Side-chain changes in a minibinder against ribosomal protein L10

The target was the 50S ribosomal protein L10 from Bacteroidales.

Target sequence: MAEFKLDGRMKVKSLKENFKKNFGATLRVYKSVSCRGAMADDDSTLASLRAEGYKGGELVVGGNLRVGNFEKKIAELYGIGVQVANADNSKLADDKITLVAAGK

Starting binder sequence: SLKREIYESARRILEENGFSRAAFMMVNAILGSMLENTDDPEVKEIVIDVGDMIQDDFQEVLERQ

Co-folded model of the target and the binder:
């Protein structure tokens, strides 16, 4: 079954690559939980993007997790926003489908 | 309930294997197989809900370490 681990040492580029490799969907990473404004730099680590007051840490992401729940867990751990889009990054995935379904 | 029964079965696999990452991967593979082999949308939602519950349980164990 598709899954991967993320933690604060991971660069945004690696996160996006692992997300695509494991689920086929596209991950957009932003500096703000609102997903408005600047996207995060590919060379930034998740720890460097972590908002004040957030603990960060490890998350093991399984492919059966809902898109909306994944986005929420990232926001809760790091205080940053992410969006899941389809494979060619042309449309946002429905929050209620699983991560693996988003990549199909 | 069906959700409780599926959850307790999945949770027991984790418990019997010490909440290892390998056990977590095995549970996710089982739940994914159930999703692929059911046509009933209510059962699909239950299995997805159980997956979310198992994810939360596993995350809680990681954070205690």

All structures and binding changes described here were computed predictions, not experimental observations.

1. The first design made the change F24->V in binder helix 2, where the phenylalanine rested against target V60. With the starting sequence as the reference, the predicted binding outcome was a loss. The variant could not be placed reliably on the target. Valine was probably too short to cover the hydrophobic surface reached by the ring.

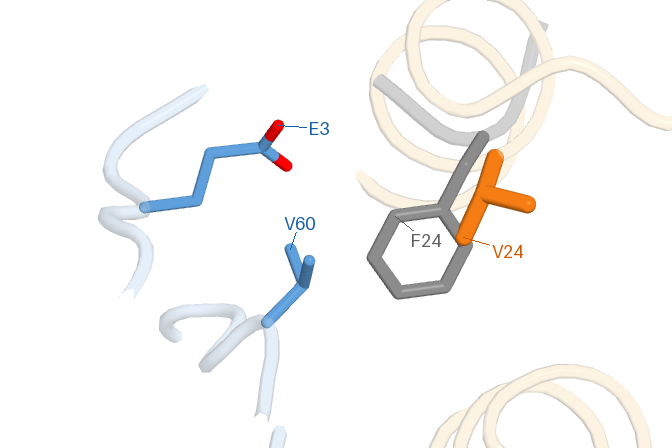
F24->V laid onto the earlier pose, with the old side chain in gray, the new one in orange, and target E3 and V60 in blue. Throughout, dashed lines are the polar contacts of just the one model drawn; the text follows the consensus of the predictions, so the two can differ.

2. The change A29->Y enlarged a helix 2 residue that touched target M1. The variant was predicted to bind about as strongly as the reference, and alanine was kept. Tyrosine still met M1, but binder N28 no longer did, suggesting that the ring merely redistributed contact.

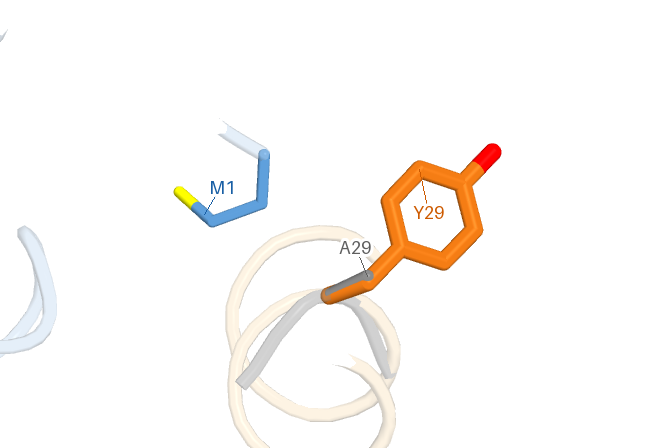
A29->Y beside target M1.

3. In helix 3, L62->I altered a residue lying against target E58. According to the prediction, the variant bound much like the reference, so leucine stayed. Isoleucine preserved the contact, as seemed reasonable for a similar aliphatic side chain, although binder N28 lost touch with target M1.

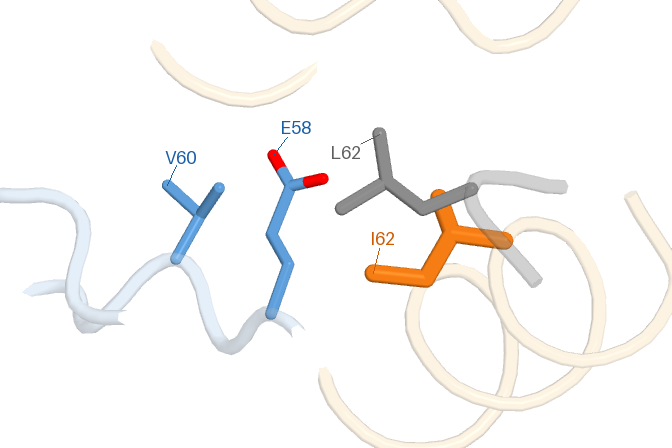
L62->I with target E58 and V60.

4. This design combined F58->S and E63->D in helix 3, where F58 had packed against target V60 and E63 had formed a salt bridge with target K55. The computed effect on binding, judged against the reference, was a reduction. No dependable arrangement of the complex emerged. Lost hydrophobic cover or the shorter reach of aspartate could have been responsible, but the two were not separated.

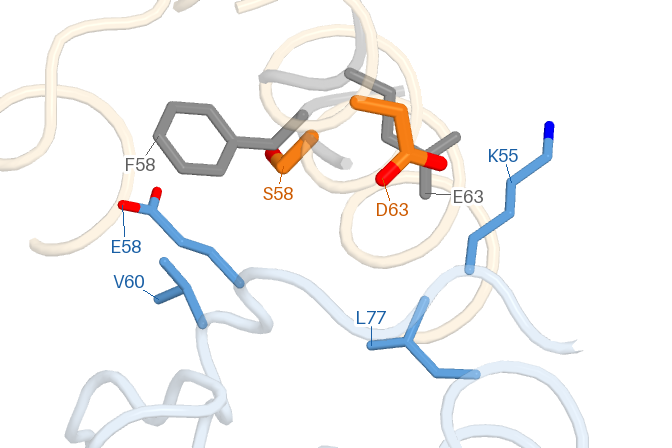
F58->S and E63->D with target K55, E58, V60 and L77.

5. The change N28->I replaced a helix 2 residue that touched target M1 and made a backbone hydrogen bond to target N64. Compared with the reference, the predicted outcome was a loss of binding, and the placement of the binder was uncertain. A nonpolar, beta-branched side chain may have fitted poorly against this polar loop.

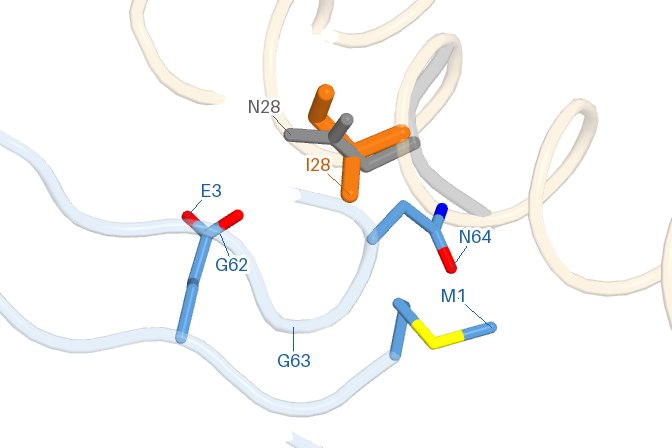
N28->I laid onto the earlier pose, near target M1, G62, G63 and N64.

6. With Q59->F, the binder exchanged a helix 3 glutamine that hydrogen-bonded to the backbone of target E58 and leaned on target L59. The variant was expected to bind less strongly than the reference. Its contacts could not be assigned with confidence, but the rigid ring was plausibly too bulky beside the target strand.

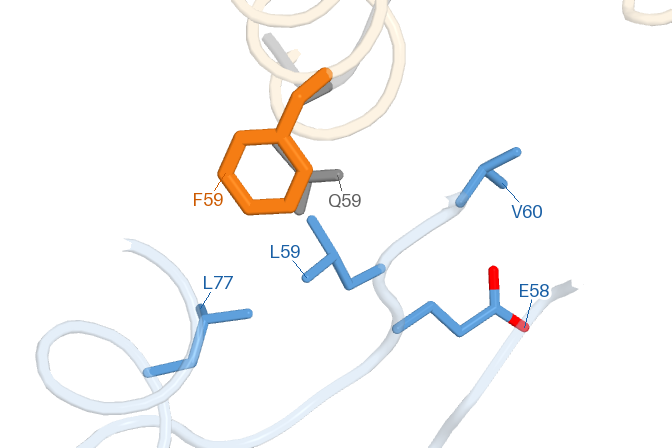
Q59->F with target E58, L59, V60 and L77.

7. The changes N28->D and Q55->N were made together. Binder N28 had contacted target M1 and N64, while Q55, in helix 3, had hydrogen-bonded to the backbone of target V60 and packed against target L65 and K73. According to the prediction, the variant bound better, and it became the reference. D28 kept the backbone bond to target N64, added another hydrogen bond to that residue and one to the G63 backbone, and rested on G62. N55 bonded to the target G62 backbone and stayed against L65. Elsewhere, binder R21 gained packing with target E3 and a salt bridge with E58, and binder F24 reached target V61. Short polar side chains apparently suited the exposed backbone of this glycine-rich loop, although neither change could be credited alone.

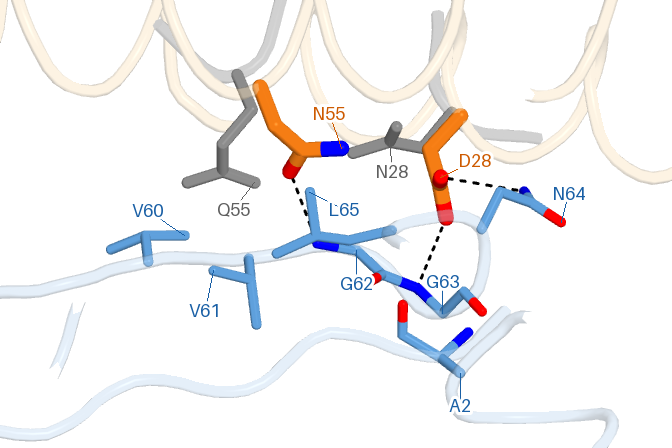
N28->D and Q55->N along the target segment from V60 to L65.

8. The change N55->E placed a longer, charged side chain where asparagine had engaged target G62 and L65. Its modelled effect on binding, relative to the new reference, was a reduction. Glutamate kept both contacts and also touched target K73, while binder A29 met target M1. However, binder R21 lost its packing and salt bridge with target E3, and binder F24 left target V61. Accommodating the extra length may have shifted helix 2.

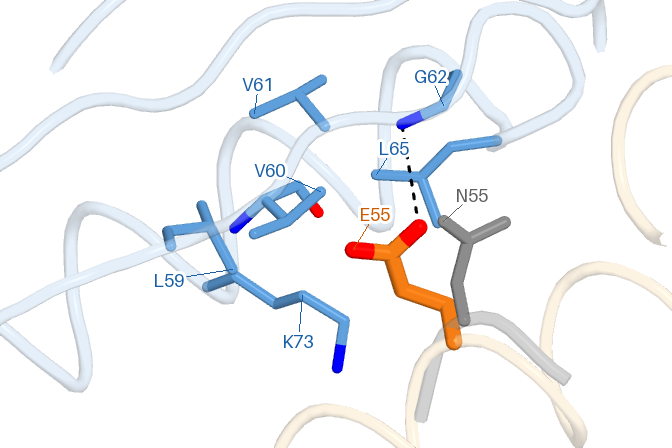
N55->E with target V61, G62, L65 and K73.

9. Next, D28->T replaced the aspartate that was hydrogen-bonded to target G63 and N64. The predicted outcome against the reference was a large loss, with no trustworthy bound structure. Threonine branches close to the backbone, as isoleucine does, and probably could not reproduce the hydrogen-bonding geometry of aspartate.

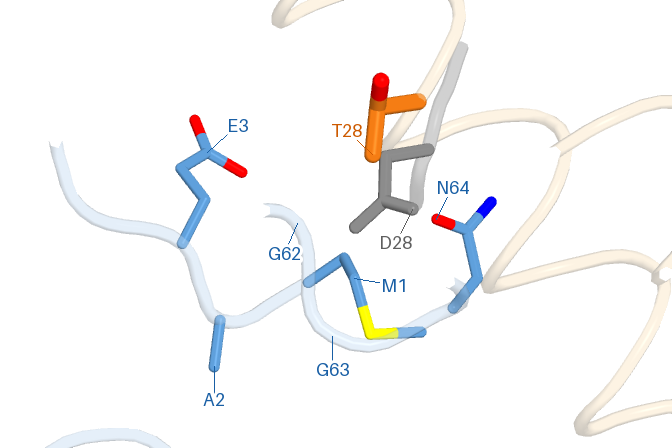
D28->T near target G62, G63 and N64.

10. This design paired R21->K with L62->I. In helix 2, R21 had formed salt bridges with target E3 and E58 despite the nearby positive charge of target K5, and binder L62 now lay on target V60. The variant was predicted to bind far less strongly than the reference, and its position was unresolved. Because L62->I had been neutral earlier, albeit in another background, suspicion fell on lysine, which may have been unable to span two carboxylates as arginine did.

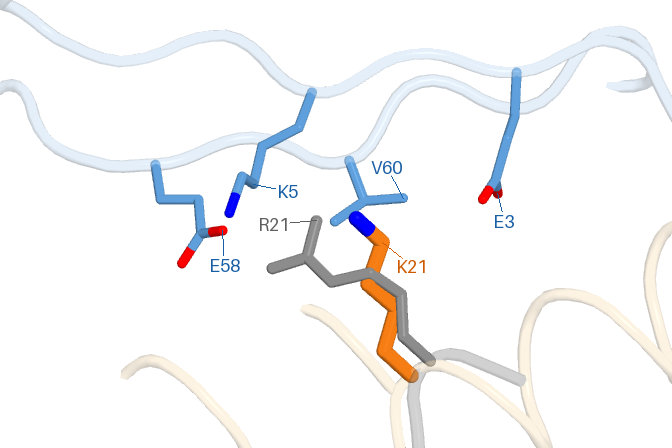
R21->K with target E3, K5, E58 and V60.

11. The change F58->E substituted an acid for the binder ring that covered target V60. According to the prediction, the variant bound worse than the reference. No reliable contacts were available, but the result, like that of the design with serine here, was consistent with V60 needing a nonpolar partner.

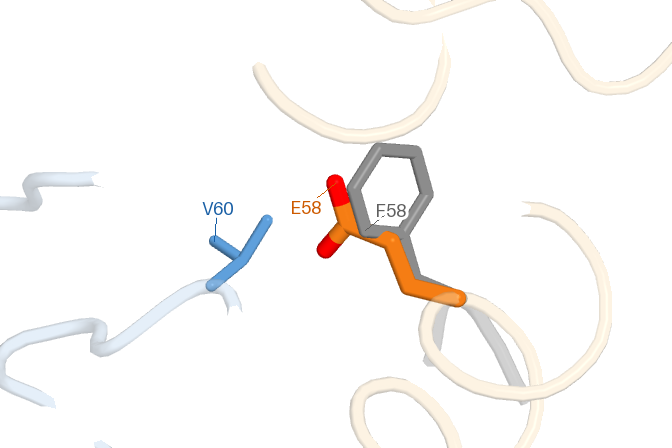
F58->E beside target V60.

12. In Q59->Y, the replaced glutamine had been touching target L59 and bonding to the backbone of target E58 and V60. The computed effect on binding, judged against the reference, was a large reduction, and the complex was poorly defined. Together with the phenylalanine result, this suggested too little room for an aromatic ring, with or without a hydroxyl.

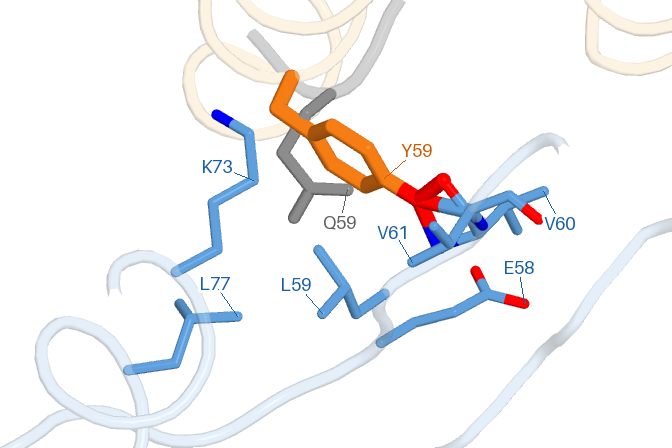
Q59->Y with target E58, L59, V60 and K73.

13. The change G32->T added a side chain in helix 2, where glycine had only grazed target N64. Relative to the reference, the predicted outcome was a loss. Threonine hydrogen-bonded to N64, and binder D56 to target N69, but binder R21 lost its packing with target E3 and its salt bridge with E58. The added bulk may have displaced the helix at a cost that the new bonds did not repay.

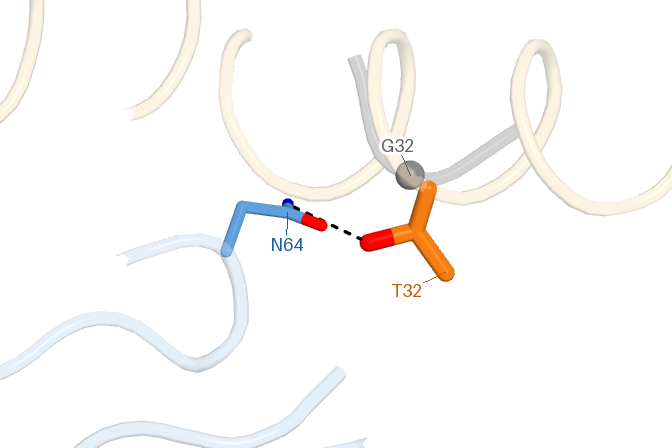
G32->T beside target N64.

14. With F24->A, alanine replaced the ring that by now lay across target V60, V61 and G62. The variant was expected to bind far less strongly than the reference and had no convincing bound arrangement. As with valine, the likely cause was a side chain too small to cover this stretch of the target.

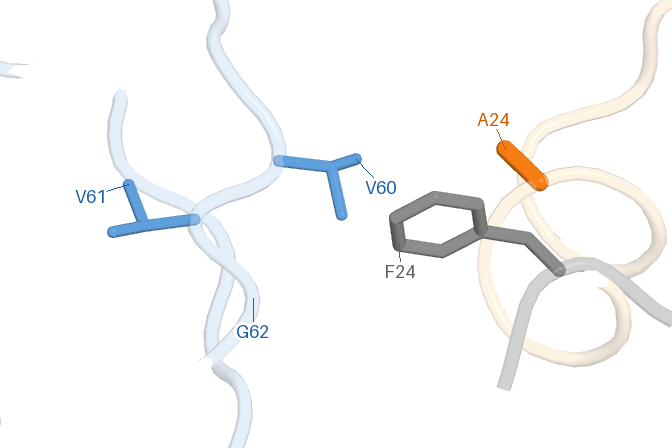
F24->A with target V60, V61 and G62.

15. The change Q59->T again replaced the glutamine that touched target L59 and bonded to the E58 and V60 backbone. According to the prediction, the variant bound better than the reference, and it was carried forward. Threonine hydrogen-bonded to target K73 instead. Binder D28 gained packing with target N64 and binder D56 a hydrogen bond to target N69, although binder E63 lost its salt bridge with target K55. A compact polar residue probably let helix 3 settle where the aromatic rings had not, making the glutamine's bonds dispensable.

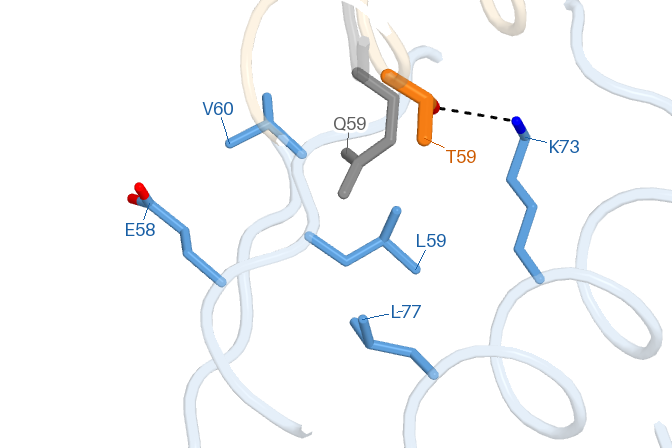
Q59->T with target E58, L59, V60 and K73.

16. In helix 3, G51->A added a methyl group where glycine had scarcely reached target N64. The predicted effect on binding was an improvement, and this design became the reference. Alanine packed against N64 with no contacts gained or lost elsewhere. It probably filled a small gap, and may also have steadied the helix.

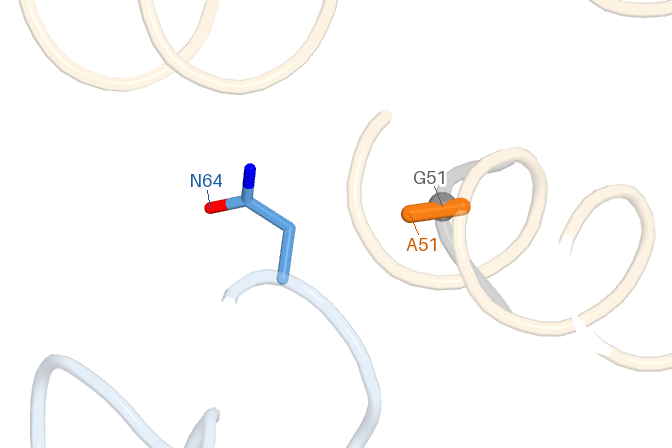
G51->A beside target N64.

17. The changes D28->E and F58->G altered both the aspartate that engaged target G62, G63 and N64 and the ring over target V60. Against the reference, the computed outcome was a large loss, and no binding mode could be established. Glutamate may have been too long for the loop, while glycine removed a nonpolar side chain and may have loosened the helix. Their separate shares remained unknown.

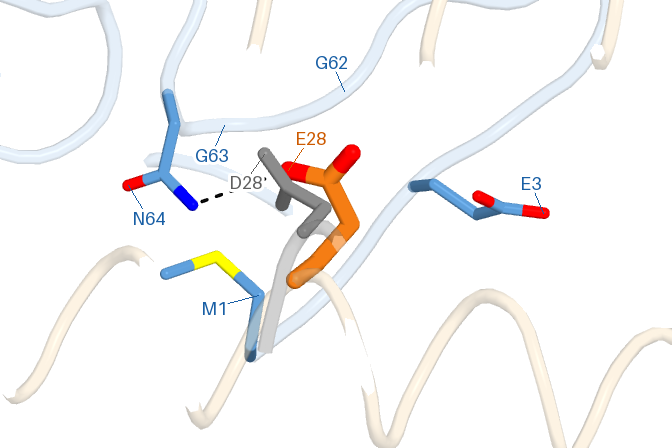
D28->E near target G62, G63 and N64.

The best design overall was design 16, which carried N28->D, G51->A, Q55->N and Q59->T. It was predicted to bind far better than the starting sequence, through a confidently modelled interface.

Final binder sequence: SLKREIYESARRILEENGFSRAAFMMVDAILGSMLENTDDPEVKEIVIDVADMINDDFTEVLERQ

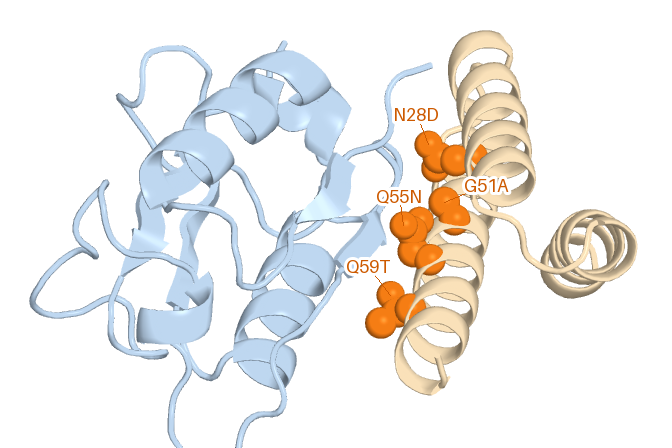
The final complex, with the target in pale blue, the binder in pale orange, and side chains that differ from the start as orange spheres.

The predictions favored a binder that covered target V60 with large nonpolar side chains, F24 and F58, while position 62 had accepted either leucine or isoleucine in the starting design. At the target loop from G62 to L65, they favored the short hydrogen-bonding pair D28 and N55, together with the small methyl group of A51. Position 59 did best with a compact polar threonine directed at target K73.

Charged contacts surrounded this center. Arginine appeared preferable at binder position 21, where it bridged target E3 and E58. Binder E45, D49 and D52 paired with target R66, binder D56 paired with target K73, and binder I48 lay against target R66 and T98, although none of these five positions was varied.

The predictions disfavored small residues at binder position 24, polar or very small ones at 58, beta-branched ones at 28, glutamate at 55, aromatic rings at 59 and threonine at 32. They also cautioned against judging a change by its local contacts alone, since a new contact could come with lost interactions at R21 and weaker predicted binding overall.